Q: The target is a colicin transporter from Morganellaceae.

Target sequence: MSTNGFTYNDIFDNSNVFFEKNGSSVMVLTSNAAIEVCQEATARNLWILGVDGGYWQNPGFKIDGNTSWSRKTKLFNENKLSENNQLAIENIVSDTADGYTAFLVTISD

Starting minibinder: MYFIRAKLKAEQRERAVEEAKRLGAEVIGEDDQLLSSFIDDDDETPERATAVLEELGAQVALLEAER

Structure prediction before any mutation:
């Protein structure tokens, strides 16, 4: 199952493996890969439930709780999937600009 | 400190939040399918919280964190 950030050995820079290997919550992603996951989730009609950012320590990943983002209840209640997932992307972009180097993304089933 | 991210079925969330709080976790957010919480790393508390949530059917990530 999932482990703390210091036990993660690999970081991934594209979204293909994420969906092929069920990377939700467990796969450490670069900023670009995390954004691609969010874009592909929208294309697949899947909700982004959460995004958590932090620092890739090569190896290892340490979460900064200040980056944690969750699906917006109002948008979910209004069935605004694309808008919700776009906010997840904007969160990743903003955190990347602040210097965070790695992300976890959690998607719906 | 640890951060717990658990993916849940919506009908399990209320019970999951109750159990996490009983174990001392600070639960944040209100999404029906997601539990997010911070928990201290003393004794076996993070491991116990993970086990309880998994028994309720959650898919759980336990991550070292700063708050």
């Amino acid at each position: 199952m999932s482990t703390n950030g210091f036990t993660y050995n690999d970081i991934f820079d594209n979204s293909n493996v994420f969906f092929e290997k069920n990377g939700s919550s467990v796969m450490v992603l670069t900023s670009n890969a995390a954004i691609e996951v969010c874009q592909e989730a929208t294309a697949r009609n899947l909700w982004i439930l959460g995004v958590d950012g932090g620092y890739w320590q090569n190896p290892g990943f340490k979460i900064d709780g200040n980056t944690s983002w969750s699906r917006k209840t109002k948008l979910f209640n209004e069935n605004k999937l694309s808008e919700n997932n776009q906010l997840a992307i904007e969160n990743i972009v903003s955190d990347t600009a602040d210097g965070y180097t790695a992300f976890l993304v959690t998607i719906s089933d | 400190m640890y951060f717990i991210r658990a993916k849940l079925k919506a009908e399990q969330r209320e019970r999951a939040v109750e159990e996490a709080k009983r174990l001392g976790a600070e639960v944040i957010g209100e999404d029906d399918q997601l539990l997010s919480s911070f928990i201290d790393d003393d004794d076996e508390t993070p491991e116990r919280a993970t086990a309880v949530l998994e028994e309720l059917g959650a898919q759980v990530a336990l991550l070292e964190a700063e708050r």

A: All structures and binding effects here are computed by a model, not measured.

Q: Round 1 makes Leu34His and Ala65Thr in the binder. What happens?

A: Leu34, on strand 3, rests against target Leu49 and Thr106, while loop residue Ala65 grazes target Ile63. Computed binding is essentially unchanged. His34 makes only glancing contacts, and Thr65 hydrogen-bonds to the target's Ile63 backbone while binder Glu66 loses its backbone bonds. Gains and losses may cancel, and the start remains the baseline.

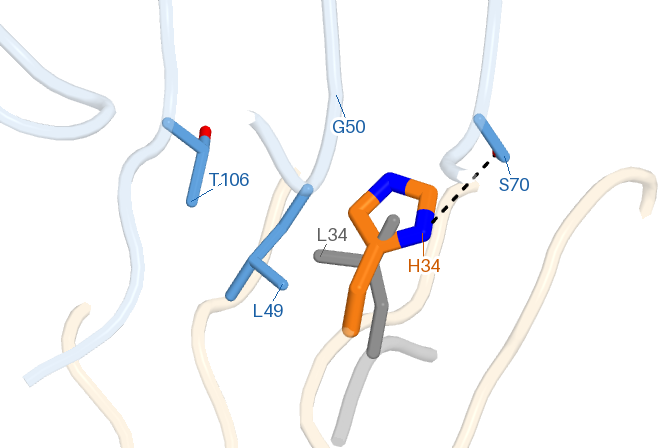
Leu34His, with the old side chain gray, the new one orange, and target Leu49, Gly50, Ser70 and Thr106 blue. Each close-up shows one of several predicted models, with close polar atoms joined by dashes; the discussion ignores those that don't recur across predictions.

Q: What about Glu30Ala with Leu34Tyr in round 2?

A: Loop residue Glu30 only brushes target Thr73, and Leu34 sits as before. The score shows no real difference, so neither is kept. Ala30 has no stable contact. Tyr34 retains target Leu49 and hydrogen-bonds to target Ser70, its hydroxyl perhaps compensating for lost packing.

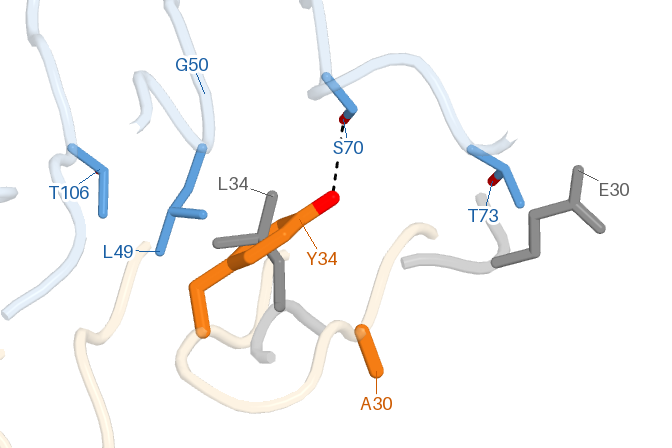
Leu34Tyr and Glu30Ala with target Leu49, Ser70, Thr73 and Thr106.

Q: Round 3 combines Arg5Lys, Ala61Lys and Glu64Tyr. How does that fare?

A: Arg5, on strand 1, forms a salt bridge with target Asp52 and hydrogen-bonds to the target's Trp69 backbone. On strand 4, Ala61 grazes target Ser25 and Glu64 pairs backbones with target Ile63. The variant is predicted to destabilize the complex and is dropped. It cannot be placed reliably. Lysine may fail to reproduce arginine's branched hydrogen bonding, but any of the substitutions could be responsible.

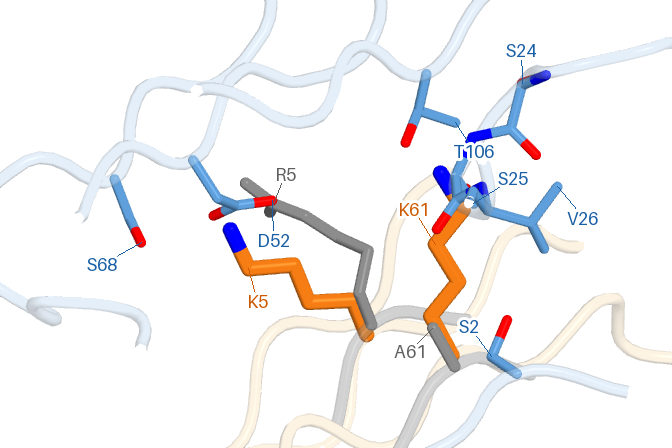
Arg5Lys and Ala61Lys overlaid on the earlier pose, with target Ser25 and Asp52.

Q: And Glu30Val plus Glu66Tyr in round 4?

A: Glu30 skims target Thr73. Loop residue Glu66 has a salt bridge to target Lys62 and backbone bonds to target Ile63 and Gly65. Predicted binding holds level, and the baseline stands. Val30 loses contact, while Tyr66 lies against target Lys62 and Asp64, so ring packing may replace the polar bonds.

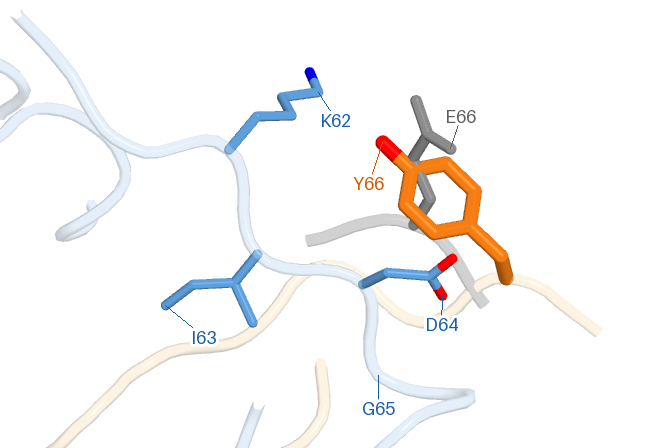
Glu66Tyr with target Lys62, Ile63, Asp64 and Gly65.

Q: Round 5 pairs Glu30Val with Arg48Lys. What follows?

A: Glu30 has its faint contact with target Thr73, and Arg48, on helix 2, has no lasting partner. The variant roughly ties by the score and is not kept. Val30 still grazes Thr73 and Lys48 stays free, suggesting that neither position contributes much here.

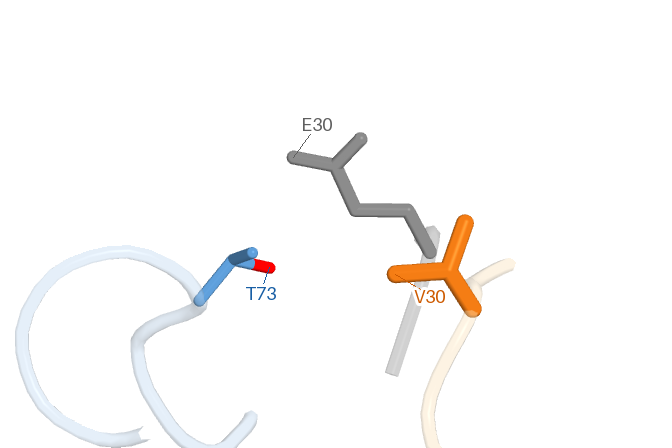
Glu30Val with target Thr73.

Q: What do Asp31Pro and Phe38Leu do in round 6?

A: Loop residue Asp31 forms a salt bridge with target Arg71, and Phe38, on strand 3, covers target Gly65. Computed binding scarcely moves, leaving the baseline in place. Pro31 nestles against target Leu49 and Arg71, while Leu38 loses touch. Proline's nonpolar ring may offset the losses.

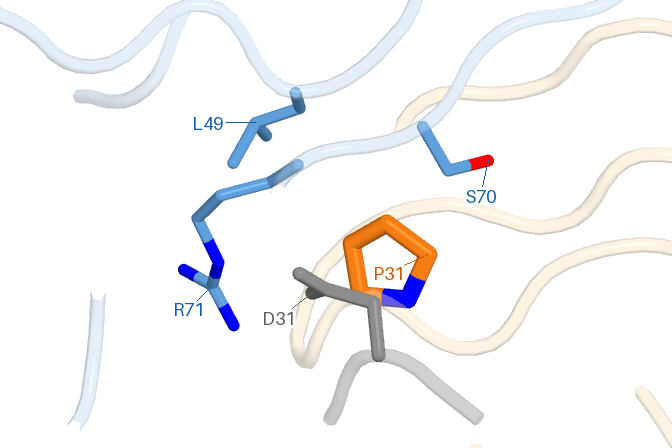
Asp31Pro with target Leu49, Ser70 and Arg71.

Q: Round 7 brings Thr45Ile and Glu47Arg. What is the result?

A: Both sit on helix 2 without a steady hold on the target. The pair is predicted to boost binding and becomes the baseline. Ile45 remains free, but Arg47 reaches target Phe6, although binder Glu66 loses its salt bridge. Arginine's long, flat-ended cationic side chain suits aromatic rings, a plausible reason, though neither substitution is tested alone.

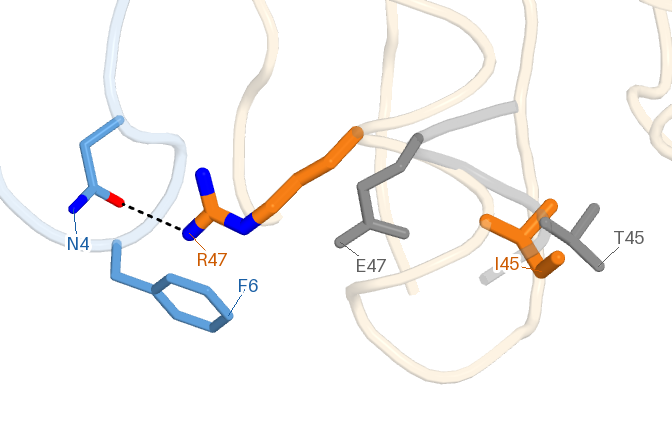
Glu47Arg and Thr45Ile with target Asn4 and Phe6.

Q: How about Ser36Ala and Gln59Glu in round 8?

A: Ser36, on strand 3, brushes target Ser70, and Gln59, on strand 4, hydrogen-bonds to the target's Ser24 backbone. Computed binding goes up, and both carry forward. Neither new residue holds a contact. Elsewhere, binder Phe3 shifts from target Asp52 to Gly65, and binder Arg5 and Glu30 settle against target Gly50 and Thr73, while binder Lys7 and Gln33 give up some interactions. The binder may be seating itself differently.

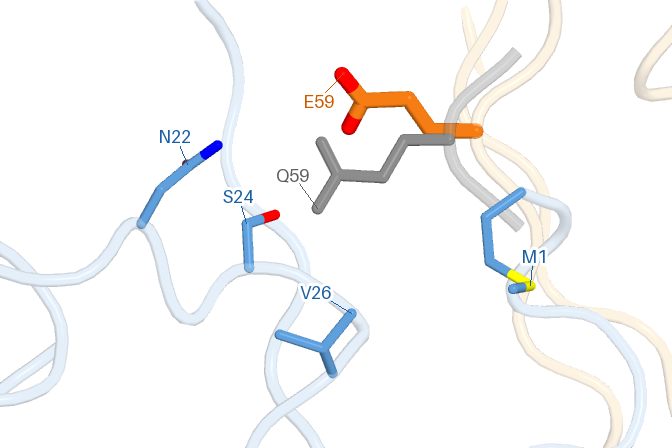
Gln59Glu with target Met1, Asn22, Ser24 and Val26.

Q: Round 9 introduces Gln12Lys, Ile28Glu and Asp31Phe. What happens?

A: Gln12, on helix 1, and Ile28, on strand 2, lie outside the interface. Asp31 now rests on target Phe76. This set is predicted to stabilize the complex greatly and becomes the baseline. Lys12 and Glu28 remain unengaged, and Phe31 meets the same Phe76. An aromatic ring probably suits that neighbor better than a carboxylate does, but the credit belongs to the set.

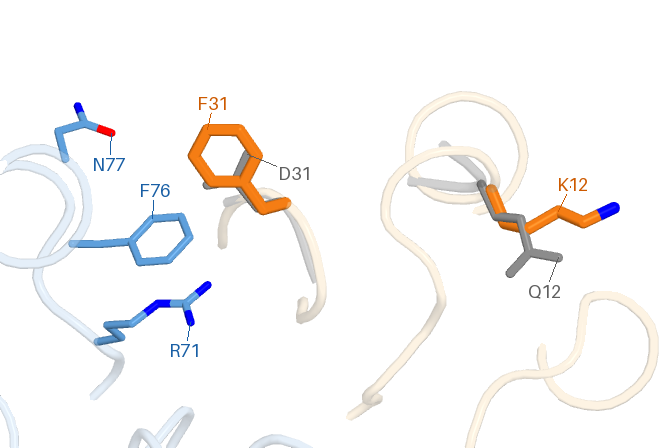
Asp31Phe and Gln12Lys with target Arg71, Phe76 and Asn77.

Q: What comes of Glu11Ser and Gln33Ala in round 10?

A: Glu11, on helix 1, has no regular target partner, while Gln33, on strand 3, leans on target Leu49. The variant is far inferior by the score and is discarded. Its placement is uncertain, so reduced packing from the shorter alanine is only a guess.

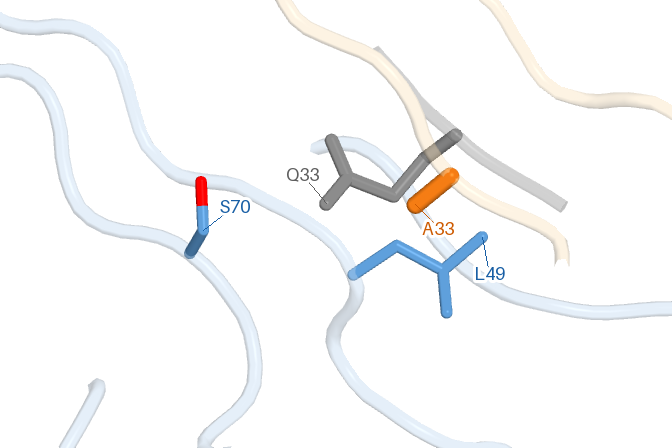
Gln33Ala with target Leu49 and Ser70.

Q: Round 11 tries Glu14Asp, Ala25Phe and Gln33Ala. How does it compare?

A: Glu14, on helix 1, and loop residue Ala25 are off the interface, and Gln33 touches target Leu49. Computed binding drops sharply, so the baseline stays. Asp14 and Phe25 find no partner and Ala33 still meets Leu49, but binder Glu30 and Arg47 lose their packing against target Thr73 and Phe6. The effect may be indirect.

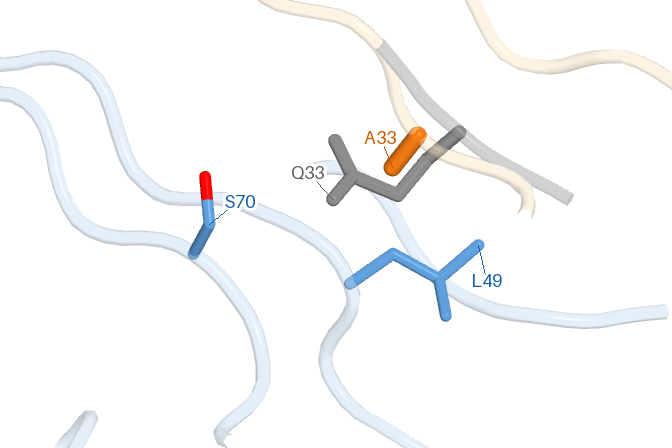
Gln33Ala shown with the target's Leu49 and Ser70.

Q: And Phe31Asn with Leu62Glu in round 12?

A: Phe31 contacts target Phe76, and Leu62, on strand 4, contacts target Phe6. Together the substitutions are predicted to diminish binding severely, and they are left behind. No dependable arrangement emerges. Both put polar groups where hydrophobic ones met aromatic rings, which is probably costly, though their shares cannot be separated.

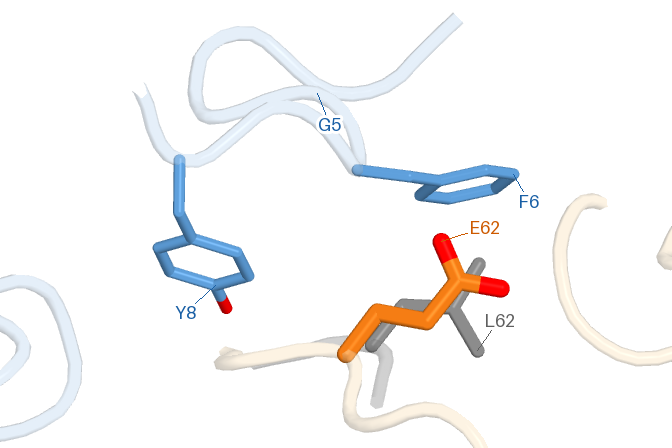
Leu62Glu overlaid on the earlier pose, with target Gly5, Phe6 and Tyr8.

Q: Round 13 has Gln33Ala, Ile39Pro and Thr50Ser. What is predicted?

A: Gln33 rests on target Leu49, loop residue Ile39 has no stable contact, and Thr50, on helix 2, grazes target Ser2. Computed binding goes down steeply, and nothing is kept. Ala33 retains Leu49, Pro39 and Ser50 are unengaged, and binder Arg5 leaves target Gly50. Gln33Ala is common to rounds 10, 11 and 13, making it a suspect, but it never appears alone and its own contacts do not explain the losses.

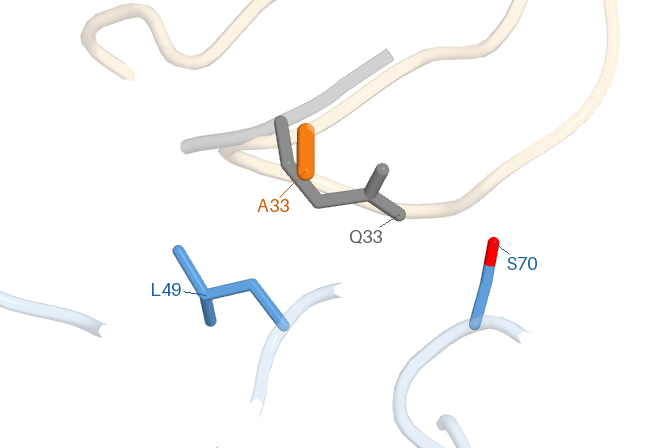
Target Leu49 and Ser70 with the binder's Gln33Ala.

Q: What about Glu30Arg, Arg48Lys and Glu66Arg in round 14?

A: In this baseline, Glu30 has a salt bridge to target Arg71 and a hydrogen bond to target Thr73. Arg48 is free, and Glu66 pairs backbones with target Ile63. The set is predicted to destabilize the complex badly and is rejected. Its geometry is unresolved, but Arg30 could repel target Arg71. Arg48Lys, tolerated in round 5, seems a less likely cause.

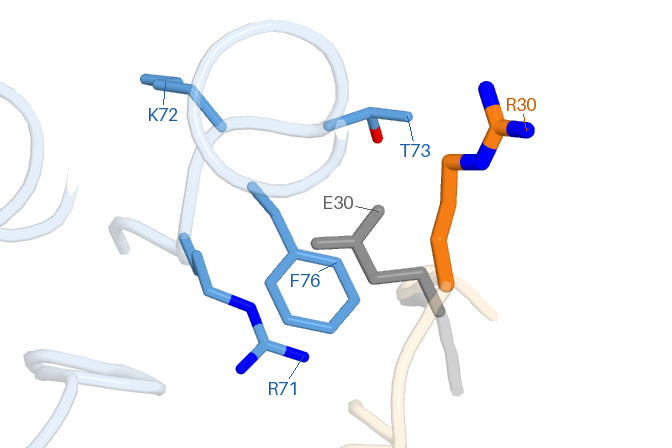
Glu30Arg overlaid on the earlier pose, with target Arg71, Lys72, Thr73 and Phe76.

Q: Round 15 makes Arg5Ser, Ala61Leu and Ala65Tyr. How does that go?

A: Arg5 engages target Gly50, Asp52, Trp69 and Ser70, while Ala61 and Ala65 fit against target Ser25 and Ile63. By the score the variant is greatly inferior, so the baseline holds. There is no trustworthy structure to inspect. Serine is probably too short to maintain arginine's network, and the larger replacements for alanine may crowd the target.

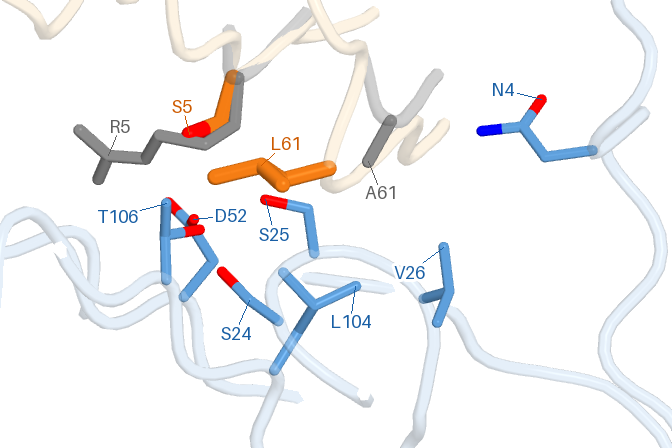
Arg5Ser and Ala61Leu overlaid on the earlier pose, with target Ser25, Asp52 and Thr106.

Q: What do Phe31Trp and Glu66Gln give in round 16?

A: Phe31 lies against target Phe76, and Glu66 bonds to the target's Ile63 backbone. Computed binding goes down, and the pair is dropped. Trp31 keeps the Phe76 contact, whereas Gln66 only skims target Lys62 and Ile63. The lost backbone bond or a poorer fit of the larger ring could account for it.

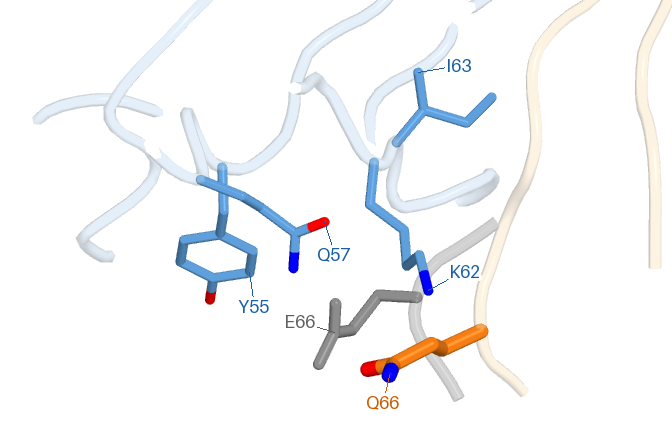
Glu66Gln with target Tyr55, Gln57, Lys62 and Ile63.

Q: Round 17 combines Phe3Leu, Leu35Asn and Leu63Met. What is the effect?

A: Phe3, on strand 1, covers target Ile63 and Gly65. Leu35, on strand 3, brushes target Asp52 and Ser68. Binder Leu63, on strand 4, sits among target Tyr8, Asp52, Phe61 and Ile63. These substitutions are predicted to diminish binding greatly and are not adopted. Asn35 hydrogen-bonds to target Ser70, but Leu3 hardly reaches the surface, and Met63 trades target Tyr8 and Phe61 for Leu104. Looser hydrophobic packing is a likely reason.

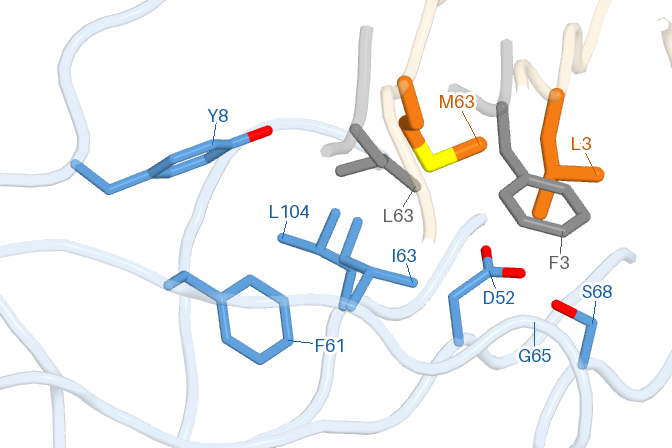
Leu63Met and Phe3Leu with target Tyr8, Phe61, Ile63, Gly65 and Leu104.

Q: And Glu30Asn with Arg47Phe in round 18?

A: Glu30 holds target Arg71 and Thr73, and Arg47 lies on target Phe6. The variant is much inferior by the score and is set aside. How it sits is unclear. Neutral asparagine cannot form the salt bridge, and phenylalanine may not replace arginine's reach and charge, so either could contribute.

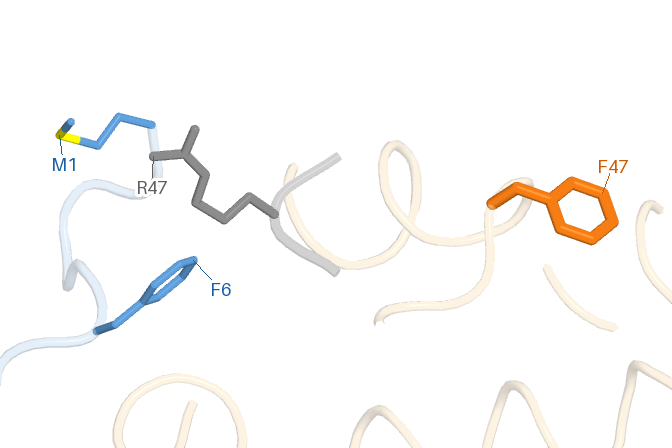
Arg47Phe overlaid on the earlier pose, with target Met1 and Phe6.

Q: Which design is best overall?

A: The round 9 design, which is far superior to the start by the score and has a confidently predicted interface. It carries Gln12Lys, Ile28Glu, Asp31Phe, Ser36Ala, Thr45Ile, Glu47Arg and Gln59Glu.

Final sequence: MYFIRAKLKAEKRERAVEEAKRLGAEVEGEFDQLLASFIDDDDEIPRRATAVLEELGAEVALLEAER

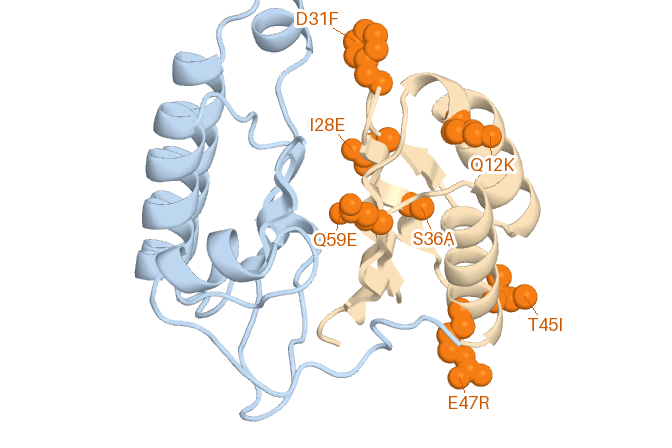
The whole final complex, with the target pale blue, the binder pale orange, and side chains that differ from the start as orange spheres.

Q: What does this target want from a binder?

A: The predictions favor covering its hydrophobic patches: binder Phe31 on target Phe76, binder Leu62 and Arg47 on target Phe6, binder Phe3 over target Ile63 and Gly65, and binder Leu63 among target Tyr8, Phe61 and Ile63. Alongside, binder Glu64 and Glu66 bond to the target's Ile63 backbone.

They also favor complementary charges: binder Arg5 and Lys7 facing target Asp52 and Asp109, binder Glu30 and Asp32 facing target Arg71, and binder Glu64 facing target Lys62. Context seems to matter, since Glu30 is replaceable while it only grazes the target, yet variants replacing it fare poorly once it forms a salt bridge.

Because substitutions come in groups, the cautions are inferences. On the binder, avoid shortening Arg5 or Gln33, removing the acid at position 30, making positions 31 and 62 polar, enlarging Ala61, or loosening the packing of Phe3 and Leu63.